# A nanobody interface on a DUF600 family protein from Bacillales

Target sequence: MFEKELNEIYVEIAQQANDMMPNDWNSFYLNGEVKDGEGGVFFFFNTKDNLDEFIYSHDIPEIYNVDEKKYNQENHKLFELIIKLQQKFIENGQEAWESLVMIVNEDRKLKIHFDYTKWSESKFGPSQRINFFEYKYLSREPRNEKEKEIFINMENYAGAKSE

Starting nanobody (VHH) sequence: QVQLQESGGGLVQAGGSLRLSCTTSGFSLSRGVLSWFRQAPGEEREFVGAIYSFLPLSDYADSVKGRFTISRDNAKNTFYLQMNSLKTEDTAVYYCAKRDSPTGAEAESEADYWGQGTQVTVSS

In silico complex, binder last:
């Protein structure tokens, strides 16, 4: 029962992200953060014409000429689904994760990770967490020595809190 | 006009295998959930299994888990129920169903479209 309910929500999340991207998307990497009903969601995706370049989801309005209000409404729907998923864990007596990563590849195969790291209590802000996501999942190199040190500190923070 | 049509039913000996097909027309298999249900005489219709259109995830009733597999061919607008290690208690009319939402796969009342059914009879 619990696994089937999760599968339904995973499909809802993936379909909502699909509806926000161009038809020729190839793979996407989604990050959702939820603490006490607050947080956010973003994703990166590539297209079949340019497999080496990932597009940040919040750039969709500019790149694809989508109305910003409409984009924000769709992103809110996506975030509501992230909340719904976390709520399902809580209702099933599970510990509440604070963030998740969902990866859907070109074959529509799903990989999902739940993260209990207390990023909301950390000194690392939203922009740093987005950059760290790119570093971990999208092979982004640190831009300079300062960013390299920040990523090392973020890895150490995550390692200390994952226990 | 949206339609679902089952085929491949018949008589089979216990321990045998049978593959049912559900051919669809009038809609795309790219969204929602595709389900199999069955109904034995004098019983309520029961959930057999489902496959989600968008992601390759599937769910099965405990009574058929490990013996039955659902698959699909989107190019042919067809999905399949492969039934292995058949038992006499698997005897029923098998129905395919489609729901446009990814939720409610197990709820008979939530299906948007139904096929007419195909009889499967498992002899001892």
């Amino acid at each position: 029962m619990f696994e089937k309910e999760l599968n339904e929500i995973y499909v809802e999340i993936a379909q909502q992200a699909n509806d926000m991207m161009p038809n020729d998307w190839n793979s996407f990497y989604l990050n959702g953060e939820v603490k006490d009903g607050e947080g956010g969601v973003f994703f990166f995706f590539n297209t079949k014409d340019n497999l080496d370049e990932f597009i940040y989801s919040h750039d969709i309005p500019e790149i694809y000429n989508v109305d910003e209000k409409k984009y924000n409404q769709e992103n809110h729907k996506l975030f509501e689904l992230i909340i719904k998923l976390q709520q399902k864990f809580i209702e099933n007596g599970q510990e509440a994760w604070e963030s998740l990563v969902m990866i859907v590849n070109e074959d529509r195969k799903l990989k999902i990770h739940f993260d209990y790291t207390k990023w909301s209590e950390s000194k690392f802000g939203p922009s740093q967490r987005i950059n760290f996501f790119e570093y971990k999942y999208l092979s982004r190199e640190p831009r300079n020595e300062k960013e390299k040190e920040i990523f090392i500190n973020m890895e150490n923070y995550a390692g200390a809190k994952s226990e | 006009q949206v339609q679902l049509q089952e085929s491949g039913g018949g008589l089979v000996q216990a321990g045998g295998s049978l593959r049912l097909s559900c051919t669809t027309s009038g809609f795309s298999l790219s969204r929602g959930v595709l389900s199999w249900f069955r109904q034995a005489p004098g019983e309520e219709r029961e959930f057999v299994g489902a496959i989600y259109s968008f992601l390759p995830l599937s769910d099965y009733a405990d009574s058929v888990k490990g013996r039955f597999t659902i698959s699909r061919d989107n190019a042919k607008n067809t999905f399949y129920l492969q039934m292995n290690s058949l038992k006499t208690e698997d005897t029923a009319v098998y129905y395919c169903a489609k729901r446009d939402s990814p939720t409610g796969a197990e709820a008979e009342s939530e299906a948007d479209y139904w096929g007419q059914g195909t009889q499967v009879t498992v002899s001892s």

The site lay along a target helix running from about E3 to D19. There, nonpolar V11 and A14 sat among charged and polar residues, beside a strand region bearing V104, R108 and L110. The nanobody's CDR2 spanned helix and strands, CDR3 lay against target K4, E8, V11 and E12, and CDR1 reached target D19.

Each chain is numbered sequentially, without an antibody numbering scheme, and all mutations are in the binder. Every structure and binding outcome described here was computed, not measured in a laboratory.

## The three loops along the helix

The CDR1 mutation R31K made the starting design far less likely to bind, by the model. Binder R31 had formed a salt bridge with target D19, whereas the variant could not be placed reliably on the target. Lysine kept the positive charge, so the loss suggested a need for arginine's longer reach or its broad, hydrogen-bonding guanidinium group.

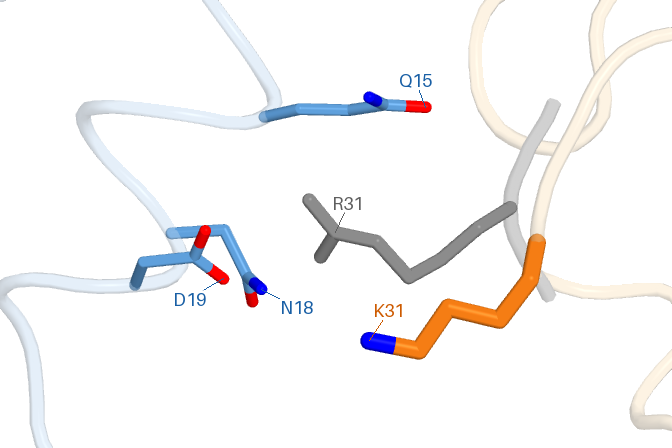
R31K is overlaid on the earlier pose near target Q15, N18 and D19, with the old side chain in gray, the new one in orange and target residues in blue. Dashes in these pictures mark polar contacts in a single prediction; some don't hold up in repeat predictions, and the text doesn't count them.

Combining Y52K, P102I and G104Y sharply lowered the predicted likelihood of binding. In the running best, binder Y52 in CDR2 rested against target N7, E8 and V11. In CDR3, P102 touched target V11 and E12, and the G104 backbone hydrogen-bonded to target E8. No dependable complex emerged for the variant. Losing the aromatic ring or crowding the glycine position could each have contributed.

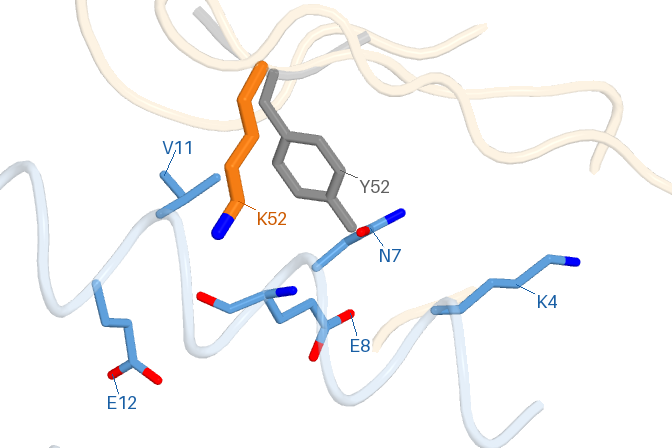
Y52K is overlaid on the earlier pose beside target N7, E8 and V11.

A variant carrying R31Y, G32A and F54T was also far less likely to bind in the model. Its placement was uncertain, but tyrosine could not replace the salt bridge to target D19. Threonine offered much less surface than binder F54, which had lain against target A14, Q15, N18 and R108. Binder G32 had only grazed target Q15. The separate effects were not resolved.

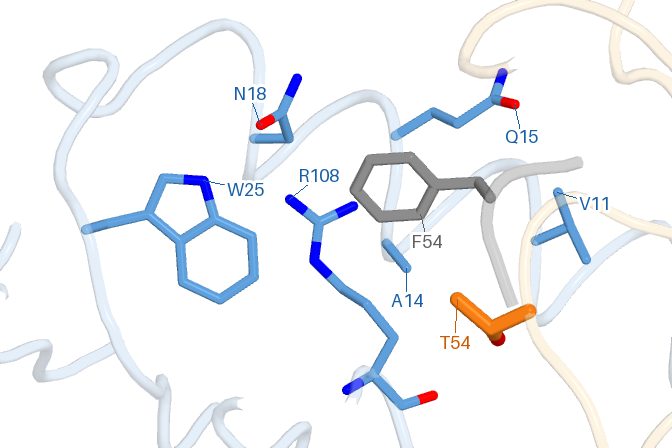
F54T is superimposed on the earlier pose among target A14, Q15, N18 and R108.

With P102Y alone, predicted binding became much less likely. The compact CDR3 proline had sat on target V11 and E12, and the variant had no well-defined binding arrangement. A tyrosine may have been too large for that space, or the loop may have depended on proline's constrained backbone.

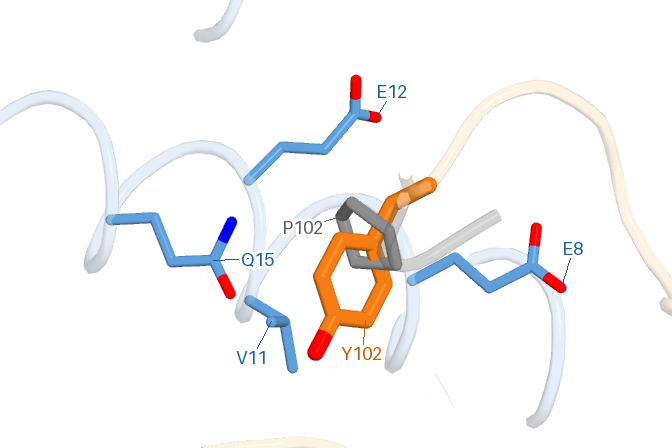
P102Y is overlaid on the earlier pose near target E8, V11, E12 and Q15.

Further along CDR3, A105F left the nanobody less likely to bind, by the model. Binder A105 had only brushed target E8, and the variant's position could not be established. A bulky nonpolar ring plausibly suited this acidic edge poorly, although no new contacts were available to confirm it.

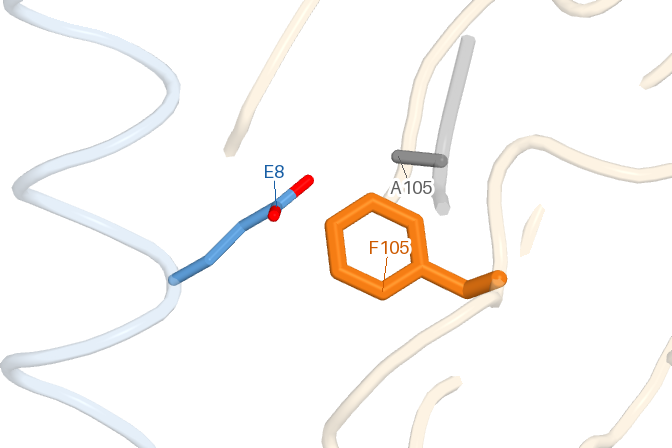
A105F is shown with target E8.

## CDR2 and its surroundings

The model judged G32H, F54D and P56S together far less likely to bind than the running best, still the starting design. Binder G32 had been at the fringe near target Q15, F54 had covered target A14 and its neighbours, and P56 had leaned on target R108 and K109. The variant gave no trustworthy complex. Placing a carboxylate where a nonpolar ring had been sheltered was one possible cost among the three mutations.

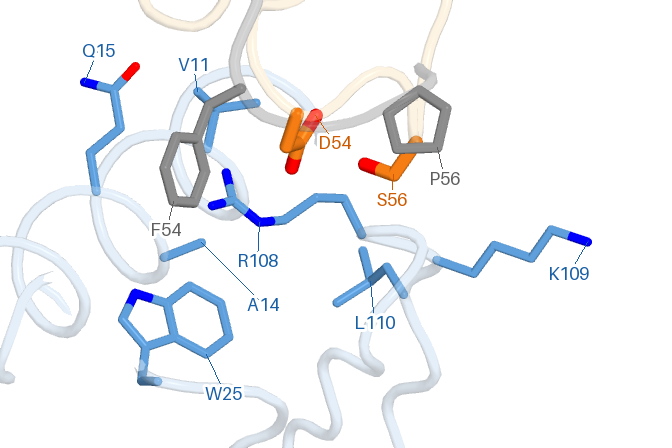
F54D and P56S are overlaid on the earlier pose near target A14, Q15, R108 and K109.

The CDR2 mutation S53L made binding far more likely, by the model, and this variant became the running best. Neither serine nor leucine kept a steady contact with the target, so direct contacts did not explain the gain. The backbone of the adjacent binder F54, however, acquired a hydrogen bond to target R108. Leucine may have helped indirectly by settling the loop into a more suitable shape.

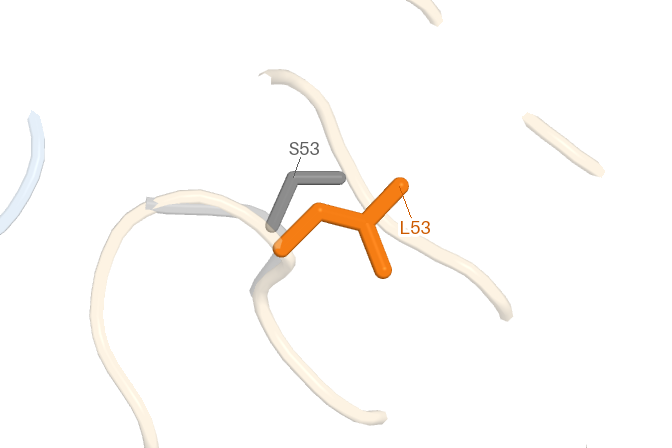
S53L is shown with no target residue close enough to be drawn.

Adding Y52H, L55V and P56S to the S53L design greatly reduced the modelled likelihood of binding. Binder H52 touched only target V11, where tyrosine had also reached N7 and E8. Binder V55 met target V104 and L110, where leucine had met V11, A14, V104 and R108. Binder S56 stayed against target K109 and formed a main-chain hydrogen bond with target R108. Meanwhile, binder F54 lost its hold on target R108, and binder P102 left target V11. Thinner coverage of the helix may have outweighed the new bond.

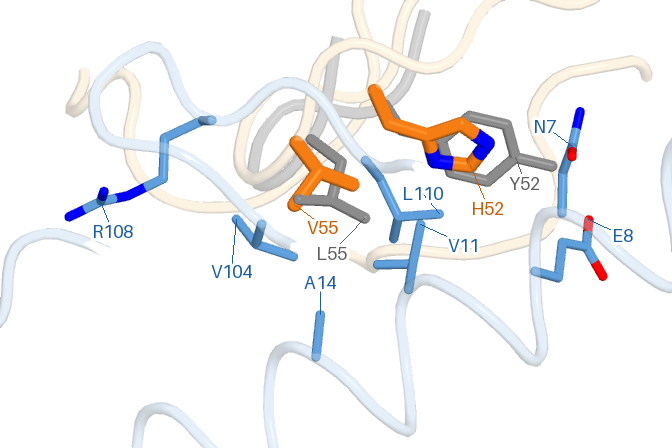
L55V and Y52H are shown with target N7, E8, V11, V104 and L110.

The combination L55V, D59L and P102L was predicted to be far less likely to bind than the running best. Binder L55 had bridged helix and strands, P102 had touched target V11, and D59 had lain against target K4 while hydrogen-bonding to target N7. The variant could not be positioned with any certainty. A leucine side chain could supply neither aspartate's hydrogen bond nor proline's rigidity, and either loss might have mattered.

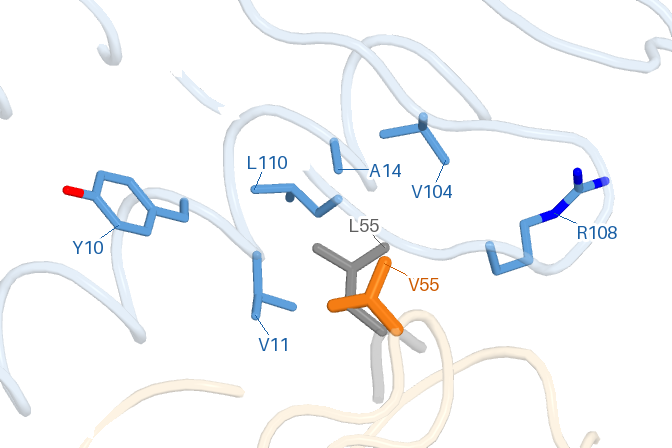
L55V is shown among target V11, A14, V104, R108 and L110.

## The CDR3 edge and the central patch

E106Q, in CDR3, left the predicted likelihood of binding about the same and was not carried forward. Glutamine still touched target K4 but lacked glutamate's salt bridge, and binder K65 came close to that like-charged lysine. The hydrogen bond from binder F54 to target R108 disappeared, as did binder T103's contacts with target E8 and E12. That hydrogen bond was therefore probably not the whole explanation for the benefit of S53L.

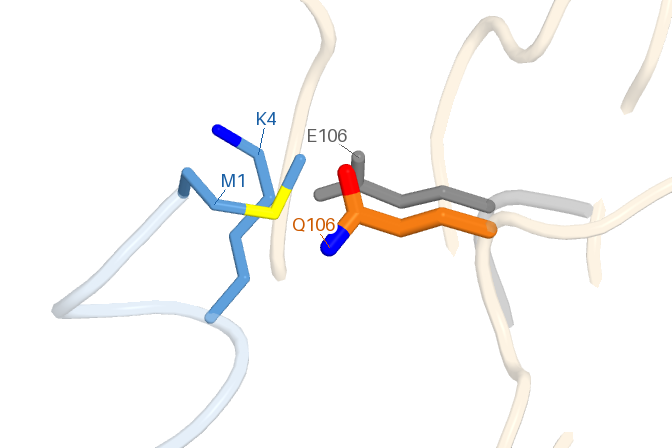
E106Q is shown beside target M1 and K4.

The CDR2 mutations F54L, L55V and L57I together made the nanobody more likely to bind, by the model, and joined S53L in the running best. Binder L54 retained target A14, Q15 and N18 but gave up its contact and hydrogen bond with R108. Binder V55 left target V11 and A14, kept V104 and R108, and added L110. Binder I57 kept target N7 and released L110.

Elsewhere, binder P102 gained target E12, while binder Y52 lost target N7. The binder's A105 backbone lost a hydrogen bond to target E8, and its E106 lay less closely on target K4. These aliphatic side chains may have fitted better as a set, but none could be credited alone, and L55V had also appeared in two poorer variants.

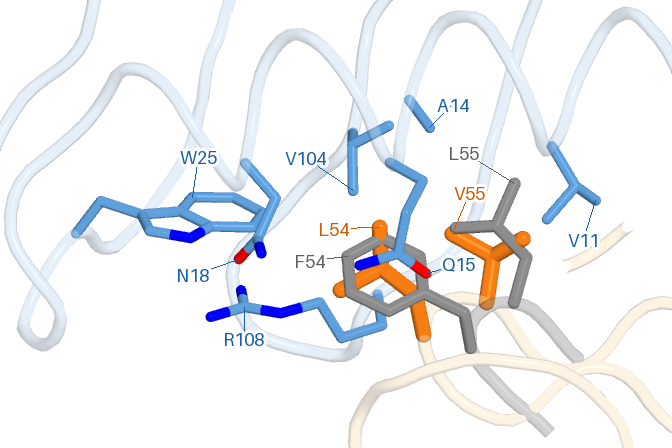
F54L and L55V are shown with target A14, Q15, N18, V104 and R108.

Predicted binding became less likely with I57L, P102N and T103K. Binder L57 added target Y10 to its contact with N7. Binder N102 kept target V11 and hydrogen-bonded to Q15 but lost E12, while binder K103 retained threonine's contacts and added a salt bridge to target E12. Binder Y52 and E106 also settled back against target N7 and K4, respectively. The richer contacts did not explain the decline, which might have reflected a looser loop without proline.

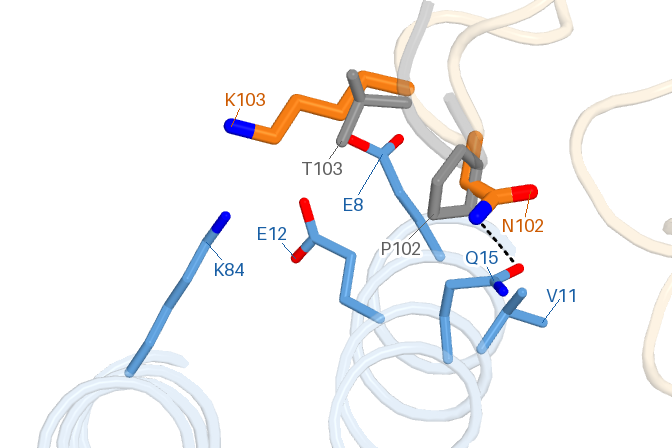
P102N and T103K are shown with target E8, V11, E12 and Q15.

The E106W variant was about as likely to bind as the running best, by the model, and was not kept. Tryptophan lay against target K4 in place of the salt bridge. Hydrogen bonds from binder D59 to target N7 and from the binder Y60 backbone to target K4 were lost, as was binder P102's contact with target V11. The broad ring may have compensated by covering the lysine's aliphatic stem.

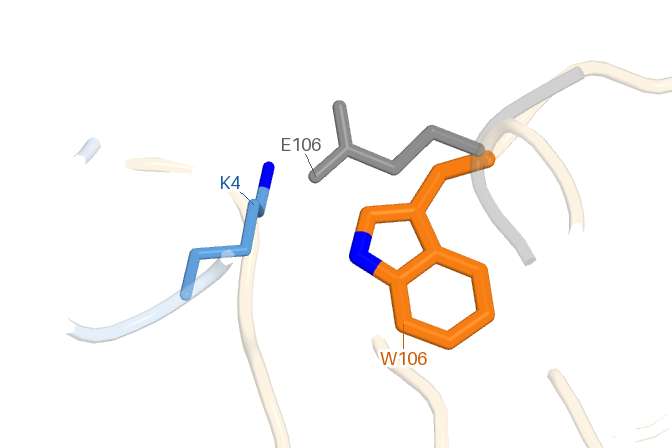
E106W is shown with target K4.

## Around target R108 and K4

Together, S30Y, L54E and P56E made binding far less likely in the model. The nanobody shifted on the target, and binder Y30 in CDR1 reached target R108, where serine had only skimmed Q15. Binder E54 lost target A14, both glutamates made backbone hydrogen bonds to target R108, and E56 formed a salt bridge with target K109.

Binder V55 traded target R108 for V11 and A14, and binder I57 gained target V11. Binder R31 and D59 lost contact with target Q15 and K4, respectively. Pairing with the basic strand apparently did not offset the shift or the probable cost of burying charge near target A14.

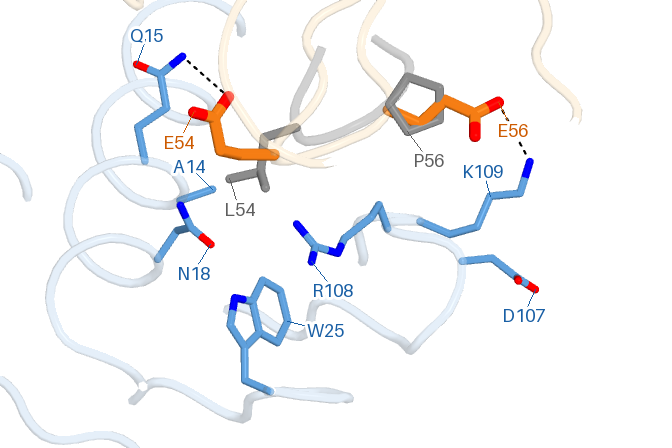
L54E and P56E are shown near target A14, Q15, N18, R108 and K109.

By the model, a variant with S30M, Y52F and L54F was far less likely to bind. Binder M30 made only glancing contact with target R108. Binder F52 added target N7 and E8, and binder F54 added target W25 and R108, including a backbone hydrogen bond to the latter. However, binder R31 lost target Q15, binder V55 lost target V104, and binder E106 lost its salt bridge. These contacts did not clearly account for so large a drop. Earlier running bests had carried F54, so the missing tyrosine hydroxyl, the methionine or a poor fit between F54 and V55 were all possible causes.

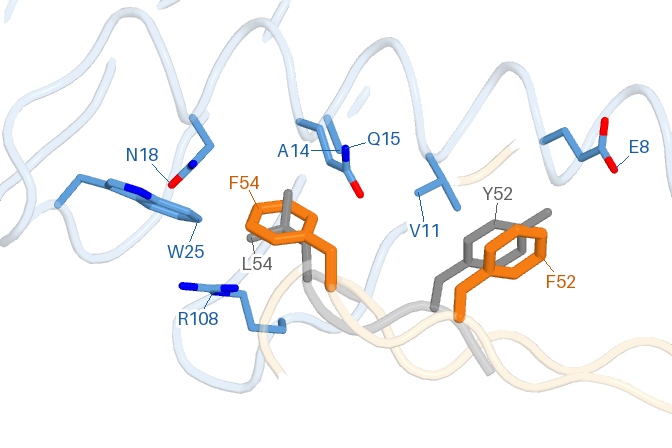
L54F and Y52F are shown with target E8, V11, A14, W25 and R108.

E106D brought no appreciable change in the predicted likelihood of binding, and the running best kept E106. The shorter aspartate lost the salt bridge to target K4 and had no lasting target contact, again suggesting that this charge pair contributed little.

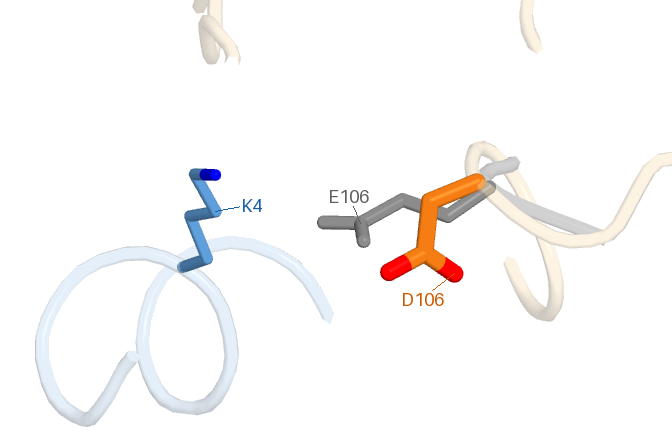
E106D is shown with target K4.

## The whole interface

The overall best design carried S53L, F54L, L55V and L57I. By the model, it was far more likely to bind than the starting nanobody, and its interface was predicted with confidence.

Final sequence: QVQLQESGGGLVQAGGSLRLSCTTSGFSLSRGVLSWFRQAPGEEREFVGAIYLLVPISDYADSVKGRFTISRDNAKNTFYLQMNSLKTEDTAVYYCAKRDSPTGAEAESEADYWGQGTQVTVSS

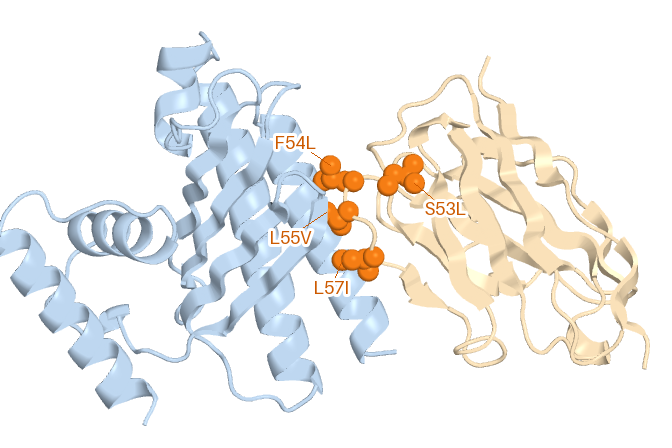
The final complex is shown with the target in pale blue, the binder in pale orange and side chains that differ from the start as orange spheres.

The predictions favored a nonpolar CDR2 tip. Binder L54 covered target A14, Q15 and N18, V55 met target V104, R108 and L110, P56 leaned on target R108, and I57 touched target N7. Leucine at binder position 53 gave the only gain traceable to a single mutation, despite making no steady target contact.

Along the helix, the predictions favored arginine at binder position 31, facing target D19, and proline at 102, over target V11, E12 and Q15. They also supported keeping binder Y52 on target V11, and binder D59 and G104 hydrogen-bonded to target N7 and E8, although these positions were changed only in combinations. Binder T103 added contact with target E8 and E12, and framework Y60 and K65 engaged target K4 and E3. Position 106 tolerated acidic, neutral polar and aromatic side chains.

The predictions disfavored lysine at binder position 31, aromatic bulk at 102 or 105 and, less certainly, polar or acidic replacements at 54 and 56. Extra salt bridges or hydrogen bonds did not reliably make predicted binding more likely.